How does a protein grip a surface that mixes greasy side chains, polar backbone and charged groups? Covering hydrophobic atoms releases water favorably, but every polar group buried along the way needs a new partner. The NFACT RNA-binding domain-containing protein, from a viral metagenome, poses this problem across a patch of strands and loops, and the binder here is a 125-residue nanobody.

Target sequence: MIEDHFRGYVIWIGRNQDENDELVTKASPEDYWLHLASVPSPHCIIDNPSGKRIHHKIIKHAAYLTKKYSKYSHVQKIDVCVTRIKFIKKTNKKGLVTVLNLIKIINS

Starting nanobody: QVQLVESGGGLVQTGGSLRLSCAASGRTFGIIFMGWFRQAPGKEREFVSSINWLNGTTFYANSVKGRFTISRDNAKNTVYLQMNSLKAEDTAVYYCAATTRIGGRVSSPSLYQYWGQGTQVTVSS

Here is the predicted structure of the unmutated complex.
Amino acid sequence: MIEDHFRGYVIWIGRNQDENDELVTKASPEDYWLHLASVPSPHCIIDNPSGKRIHHKIIKHAAYLTKKYSKYSHVQKIDVCVTRIKFIKKTNKKGLVTVLNLIKIINS
Amino acid sequence: QVQLVESGGGLVQTGGSLRLSCAASGRTFGIIFMGWFRQAPGKEREFVSSINWLNGTTFYANSVKGRFTISRDNAKNTVYLQMNSLKAEDTAVYYCAATTRIGGRVSSPSLYQYWGQGTQVTVSS
Repeated sequence: MIEDHFRGYVIWIGRNQDENDELVTKASPEDYWLHLASVPSPHCIIDNPSGKRIHHKIIKHAAYLTKKYSKYSHVQKIDVCVTRIKFIKKTNKKGLVTVLNLIKIINS
Repeated sequence: QVQLVESGGGLVQTGGSLRLSCAASGRTFGIIFMGWFRQAPGKEREFVSSINWLNGTTFYANSVKGRFTISRDNAKNTVYLQMNSLKAEDTAVYYCAATTRIGGRVSSPSLYQYWGQGTQVTVSS
């Protein structure tokens, strides 16, 4: 999996389905989760040890990374969903999650 | 827990127009996408159009771009499909679909959790 450091935050991106599943399983409830809204993509996790709301610049950088490591890195703009791990549930279908509460959408 | 009810289907001549409606009820909190699929006799269910419920971003199958327009009314929990310049090839049962899921393609039926019973659209020449 990919490990990025940005302004004191650690950001993780899964490179395949197994890494995506591991990231989501091991993440803490207050960690941020990012994914492209309309297509399969890497799962992105921002470690959030304080549990507090993080600056929009951190979320925008994570959205950029999520798109960058996807098959859609060359698409001009694409919607990226942002929420916290506590608001997603795994489904019986690999790669699909149910979102209980979506914090925002970033067009990246 | 979400019920979807389609309306507005019927018989129309080639070049004509129809407007489909789909009203959602029940536990509609958290819906991310609502849209339309269609199935003609002897064919697989195919994507027509979808809309991101939160920000209004729209998606269309290539076969309907420029002829069909999807829209939403969040106050009524309703999605609409305006179908113009109808062709015989548009004849199908049209299904409304909705989902609270992320991770798949918006054009894939497997992303969608909730389905209506369908409304028939018949385009005669």

All structures and binding effects below are inferred by computation, and none is measured. Residues are numbered sequentially along each chain, without an antibody numbering scheme. Substitutions are always in the nanobody, and each design is compared with the reference, the best design up to that point.

## Design 1: R105L

R105L makes predicted binding no different. In CDR3, the arginine rests against target P40 and hydrogen-bonds to target Y72. Leucine gives up that bond but lies against both V39 and P40. The bond may be worth little, or the added hydrophobic contact may repay its loss. The starting nanobody remains the reference.

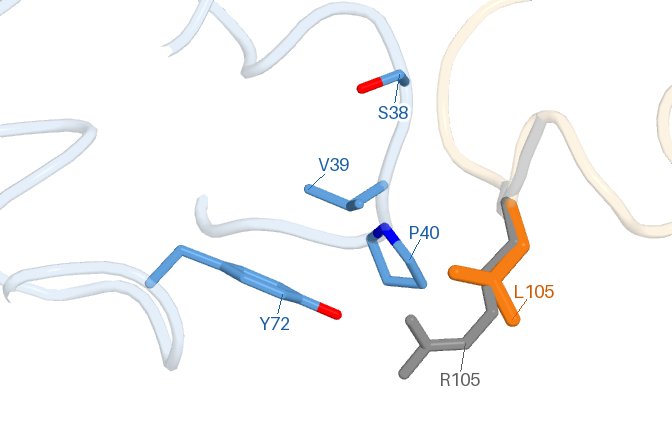
R105L near target S38, V39, P40 and Y72, with the old side chain in gray, the new one in orange and target residues in blue. Dashes in these pictures mark polar contacts in a single prediction; the text counts only contacts that most of the models share.

## Design 2: I102V

For I102V, the predicted outcome is no change in affinity. This CDR3 isoleucine nestles among target W33, H35, A37, C81 and V99, while its backbone bonds to that of V97. Valine, one carbon smaller, loses A37 and C81 but preserves the rest, which apparently suffices. I102 stays.

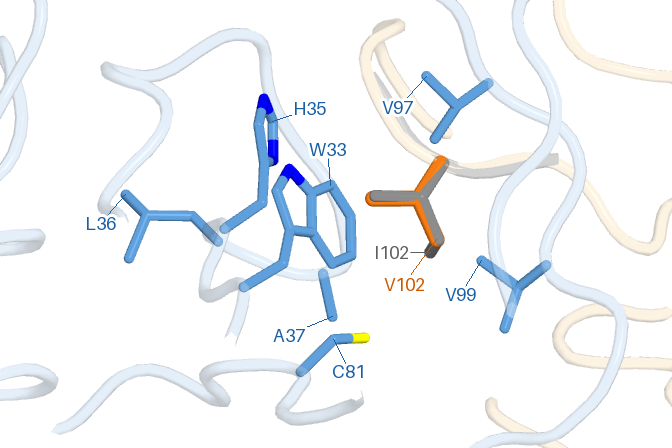
I102V among target W33, H35, L36, A37, C81, V97 and V99.

## Design 3: F33V

Introduce F33V and what you get is a steep decline in predicted binding. The CDR1 phenylalanine sits against target A37 and S38, and with valine the complex cannot be placed reliably. Small target residues may need a large partner to reach them, or the ring may brace the nanobody's loops. F33 is kept.

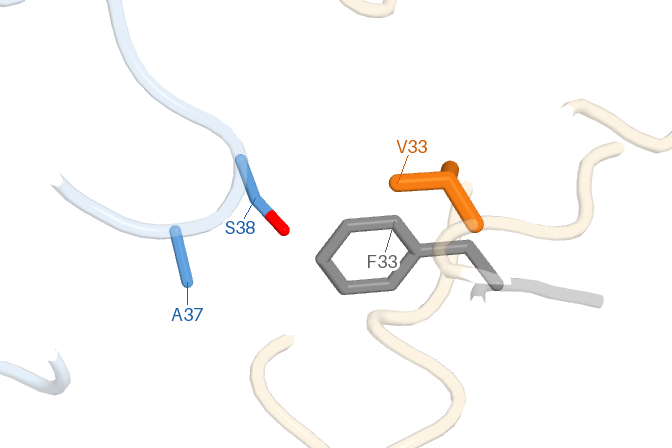
F33V beside target A37 and S38.

## Design 4: G30S

G30S comes out equivalent to the reference in modelled binding. The CDR1 glycine only grazes target V99, whereas serine hydrogen-bonds to the backbone of target L100. Such a bond must compete with water, which could explain the lack of benefit. Serine is not adopted.

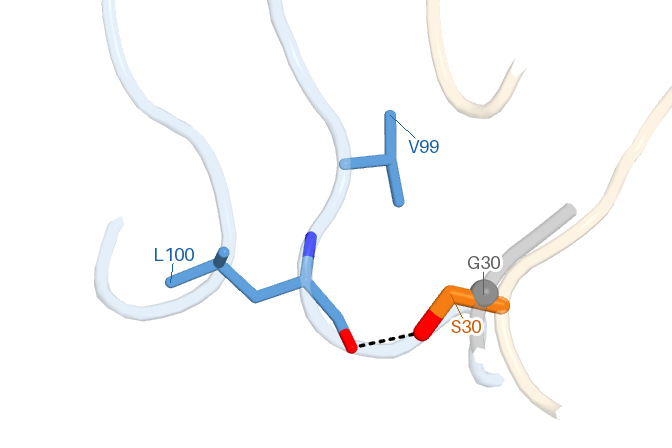
G30S near target V99 and L100.

## Design 5: F33Y/L111F

F33Y/L111F makes predicted binding much weaker. In the reference, F33 covers target A37 and S38, and L111 in CDR3 just brushes target L96. The substitutions add a hydroxyl to the first and bulk to the second. With no dependable model of the new complex, and both changes made together, neither can be singled out. Both are dropped.

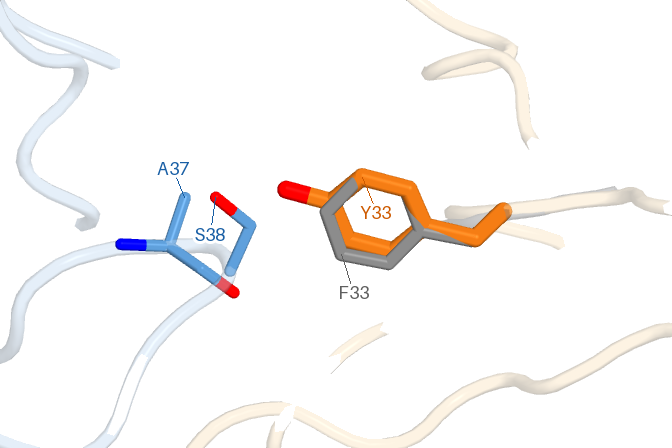
The F33Y substitution beside target A37 and S38.

## Design 6: G104A

With G104A, no change in affinity is predicted. The CDR3 glycine makes a backbone hydrogen bond to target V39. Alanine lacks that bond and only skims S38, V39, P40 and L96. The position evidently accepts a side chain, though a methyl group seems too short to gain much. The reference is unchanged.

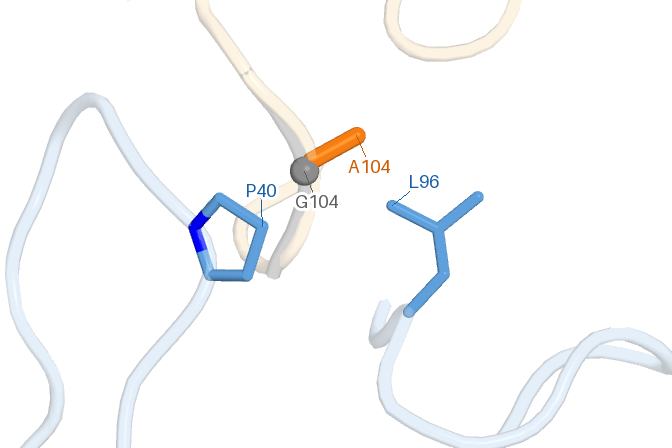
G104A near target P40 and L96.

## Design 7: F33Y/I102L

Combine F33Y with I102L and predicted binding falls sharply. Leucine moves the branch point of the side chain that fits against target W33, H35 and C81, while tyrosine again alters the ring over A37 and S38. No trustworthy bound structure emerges. F33Y is common to this design and design 5, making its hydroxyl a suspect, but it is never tested alone. Neither substitution is kept.

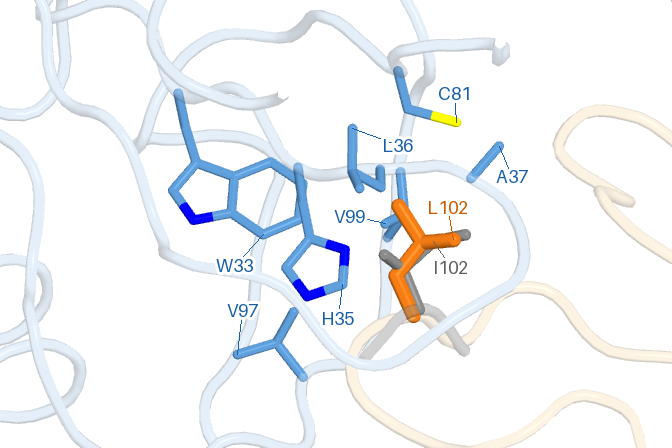
The I102L substitution among target W33, H35, L36, A37, C81, V97 and V99.

## Design 8: N52R

N52R is far worse than the reference in modelled binding. The CDR2 asparagine makes only glancing contact with target D79 and I105. A positive charge near an aspartate sounds attractive, yet the arginine design yields no reliable binding geometry. Its long, charged side chain may simply not fit here, and it is discarded.

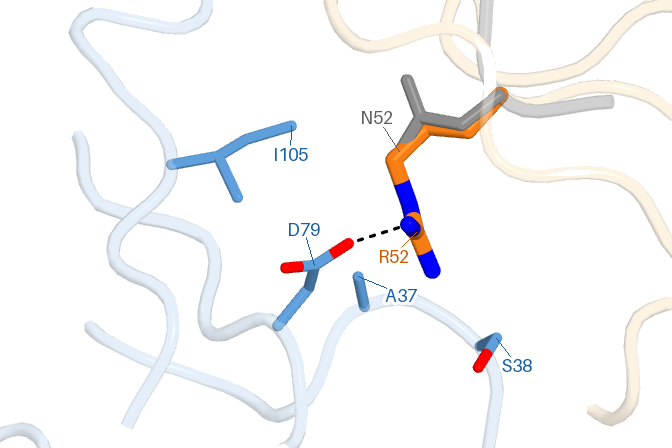
N52R near target A37, S38, D79 and I105.

## Design 9: G104L

G104L makes predicted binding stronger. The glycine's backbone bond to target V39 goes, but leucine reaches target K93 and L96, and nanobody R101 picks up a hydrogen bond to target T98. Leucine can bury surface against another leucine and a lysine's hydrocarbon stem, so greater reach plausibly explains why it helps where alanine does not. This design becomes the reference.

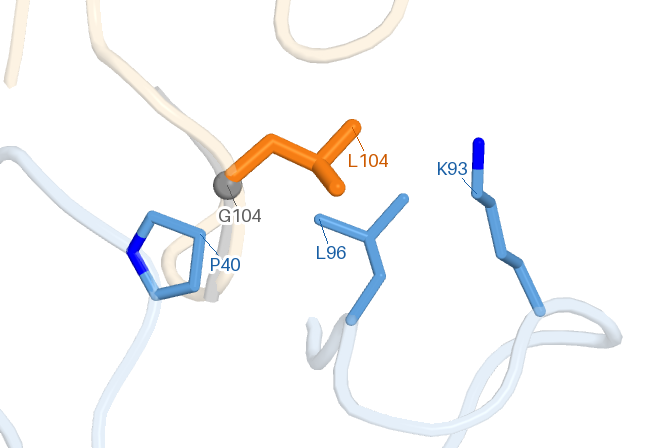
G104L near target P40, K93 and L96.

## Design 10: T57R

For T57R, the prediction is a gain of affinity. The CDR2 threonine hydrogen-bonds to target D79, and arginine turns that contact into a salt bridge. Unlike position 52, this position seems to give arginine the room and angle to meet the carboxylate. T57R joins G104L in the reference.

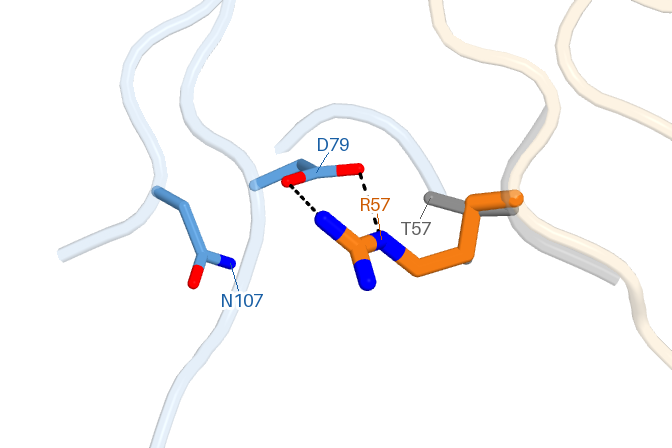
T57R near target D79 and N107.

## Design 11: L54M

Introduce L54M and there is no shift in predicted binding. The CDR2 leucine leans on target L102 and I105, and methionine keeps these contacts while extending to K104. Its greater flexibility may offset the extra contact, since a mobile side chain costs more to hold still. L54 stays.

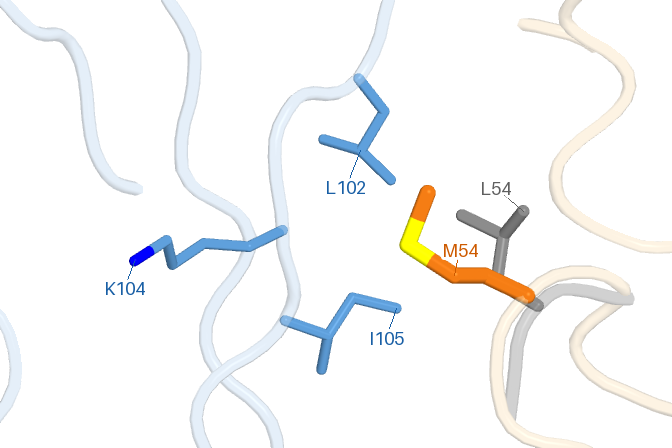
L54M against target L102, K104 and I105.

## Design 12: G30S

G30S, now alongside G104L and T57R, is computed to bind about as well as the reference. Serine again replaces a faint contact with target V99 by a hydrogen bond to the L100 backbone. The same result in both backgrounds suggests that this bond adds little, and glycine remains.

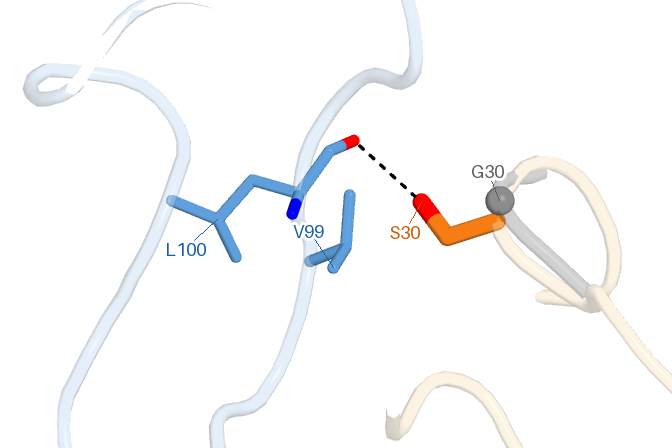
G30S beside target V99 and L100.

## Design 13: N55F

N55F makes predicted binding far weaker. The CDR2 asparagine hydrogen-bonds to target D79, while phenylalanine lies against target I105 and offers the carboxylate no such bond. Losing that partner, perhaps with a bulky ring shielding the charge from water, appears to cost much more than the packing returns. N55 is retained.

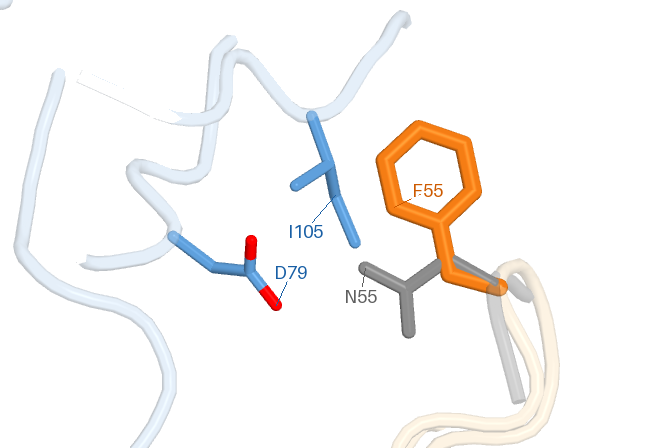
N55F near target D79 and I105.

## Design 14: N52L/R105S

For N52L/R105S, affinity is predicted to rise. Leucine 52 settles against target D79 and I105, which asparagine scarcely reached. Serine 105 gives up the bond to target Y72 and only brushes S38, V39 and P40. Elsewhere, nanobody L54 gains contact with target K104 and N55 with I105, while R101 loses its bond to T98 and I102 its contact with A37.

Snugger CDR2 packing is a plausible explanation, but neither substitution is tested alone, so the credit cannot be divided. Both enter the reference.

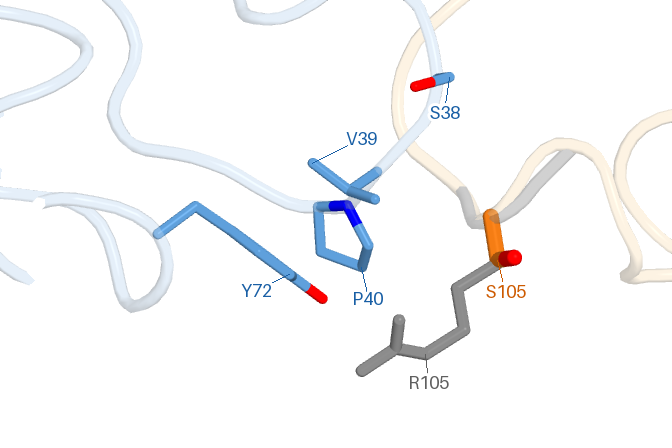
The R105S substitution near target S38, V39, P40 and Y72.

## Design 15: R101Y/G103A

Introduce R101Y/G103A and predicted binding drops steeply. In CDR3, R101 lies along target T91, L96, V97 and T98, and tyrosine keeps all but V97. Alanine 103 presses on target H35 and L96, which glycine only skirts, and nanobody I32 gains contact with target L102. These modest changes do not explain so large a loss. The loop may need arginine's shape or glycine's backbone freedom, and both original residues stay.

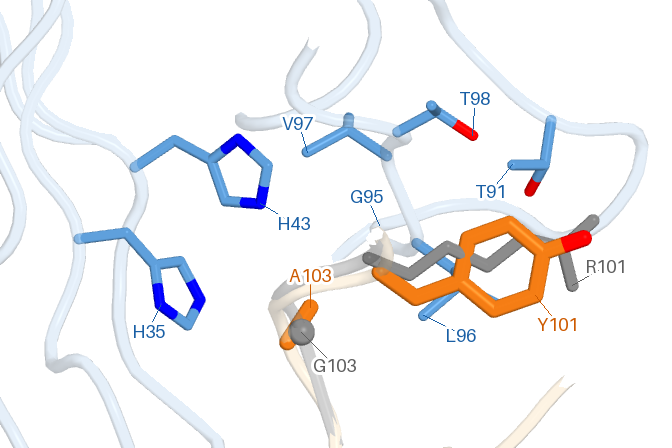
R101Y/G103A among target H35, H43, T91, G95, L96, V97 and T98.

## Design 16: L52I

L52I is level with the reference in modelled binding. Isoleucine makes only light contact with target A37, D79 and I105, in place of leucine's firmer fit against the latter two. Nanobody N55 loses its contact with I105, while I102 regains A37. The changes may cancel, or close packing at 52 may matter little. L52 is kept.

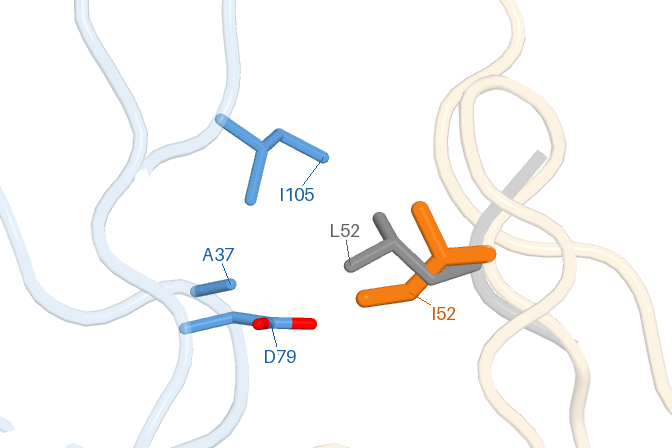
L52I near target A37, D79 and I105.

## Design 17: N55D

N55D makes predicted binding weaker. Aspartate is nearly the same shape as asparagine and still touches target I105, but it replaces the hydrogen bond to target D79 with a nearby negative charge. Repulsion and the lost bond are the likely causes. As with phenylalanine, removing the hydrogen-bond donor appears costly, so N55 stays.

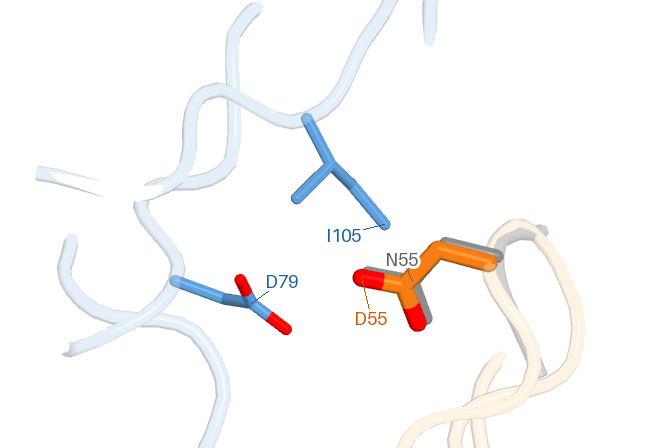
N55D beside target D79 and I105.

## What the target wants

The best design overall is design 14, carrying N52L/T57R/G104L/R105S. It is predicted to bind far better than the starting nanobody, with a confidently modelled interface.

Final nanobody: QVQLVESGGGLVQTGGSLRLSCAASGRTFGIIFMGWFRQAPGKEREFVSSILWLNGRTFYANSVKGRFTISRDNAKNTVYLQMNSLKAEDTAVYYCAATTRIGLSVSSPSLYQYWGQGTQVTVSS

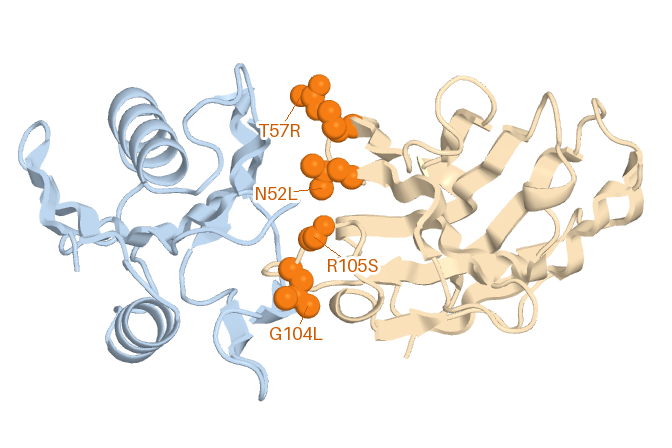
The final complex, with the target in pale blue, the nanobody in pale orange and side chains that differ from the start as orange spheres.

The predictions favor a CDR3 that combines backbone pairing with hydrophobic packing. Nanobody T100, I102 and V106 bond to the backbones of target V99, V97 and S38, respectively. Position 102 suits isoleucine or valine against target W33 and H35, and 104 does best with leucine, which reaches target L96. In CDR1, the predictions favor phenylalanine at 33 over target A37 and S38.

Around target D79, they favor arginine at 57 for a salt bridge and a neutral hydrogen-bond donor at 55. Nearby, leucine or isoleucine suits 52, and leucine or methionine at 54 covers target L102, K104 and I105. Nanobody positions 30 and 105 look more permissive.

The changes to avoid, on these predictions, are valine at 33, arginine at 52, and phenylalanine or aspartate at 55. F33Y and R101Y/G103A also warrant caution, although their individual effects remain unresolved.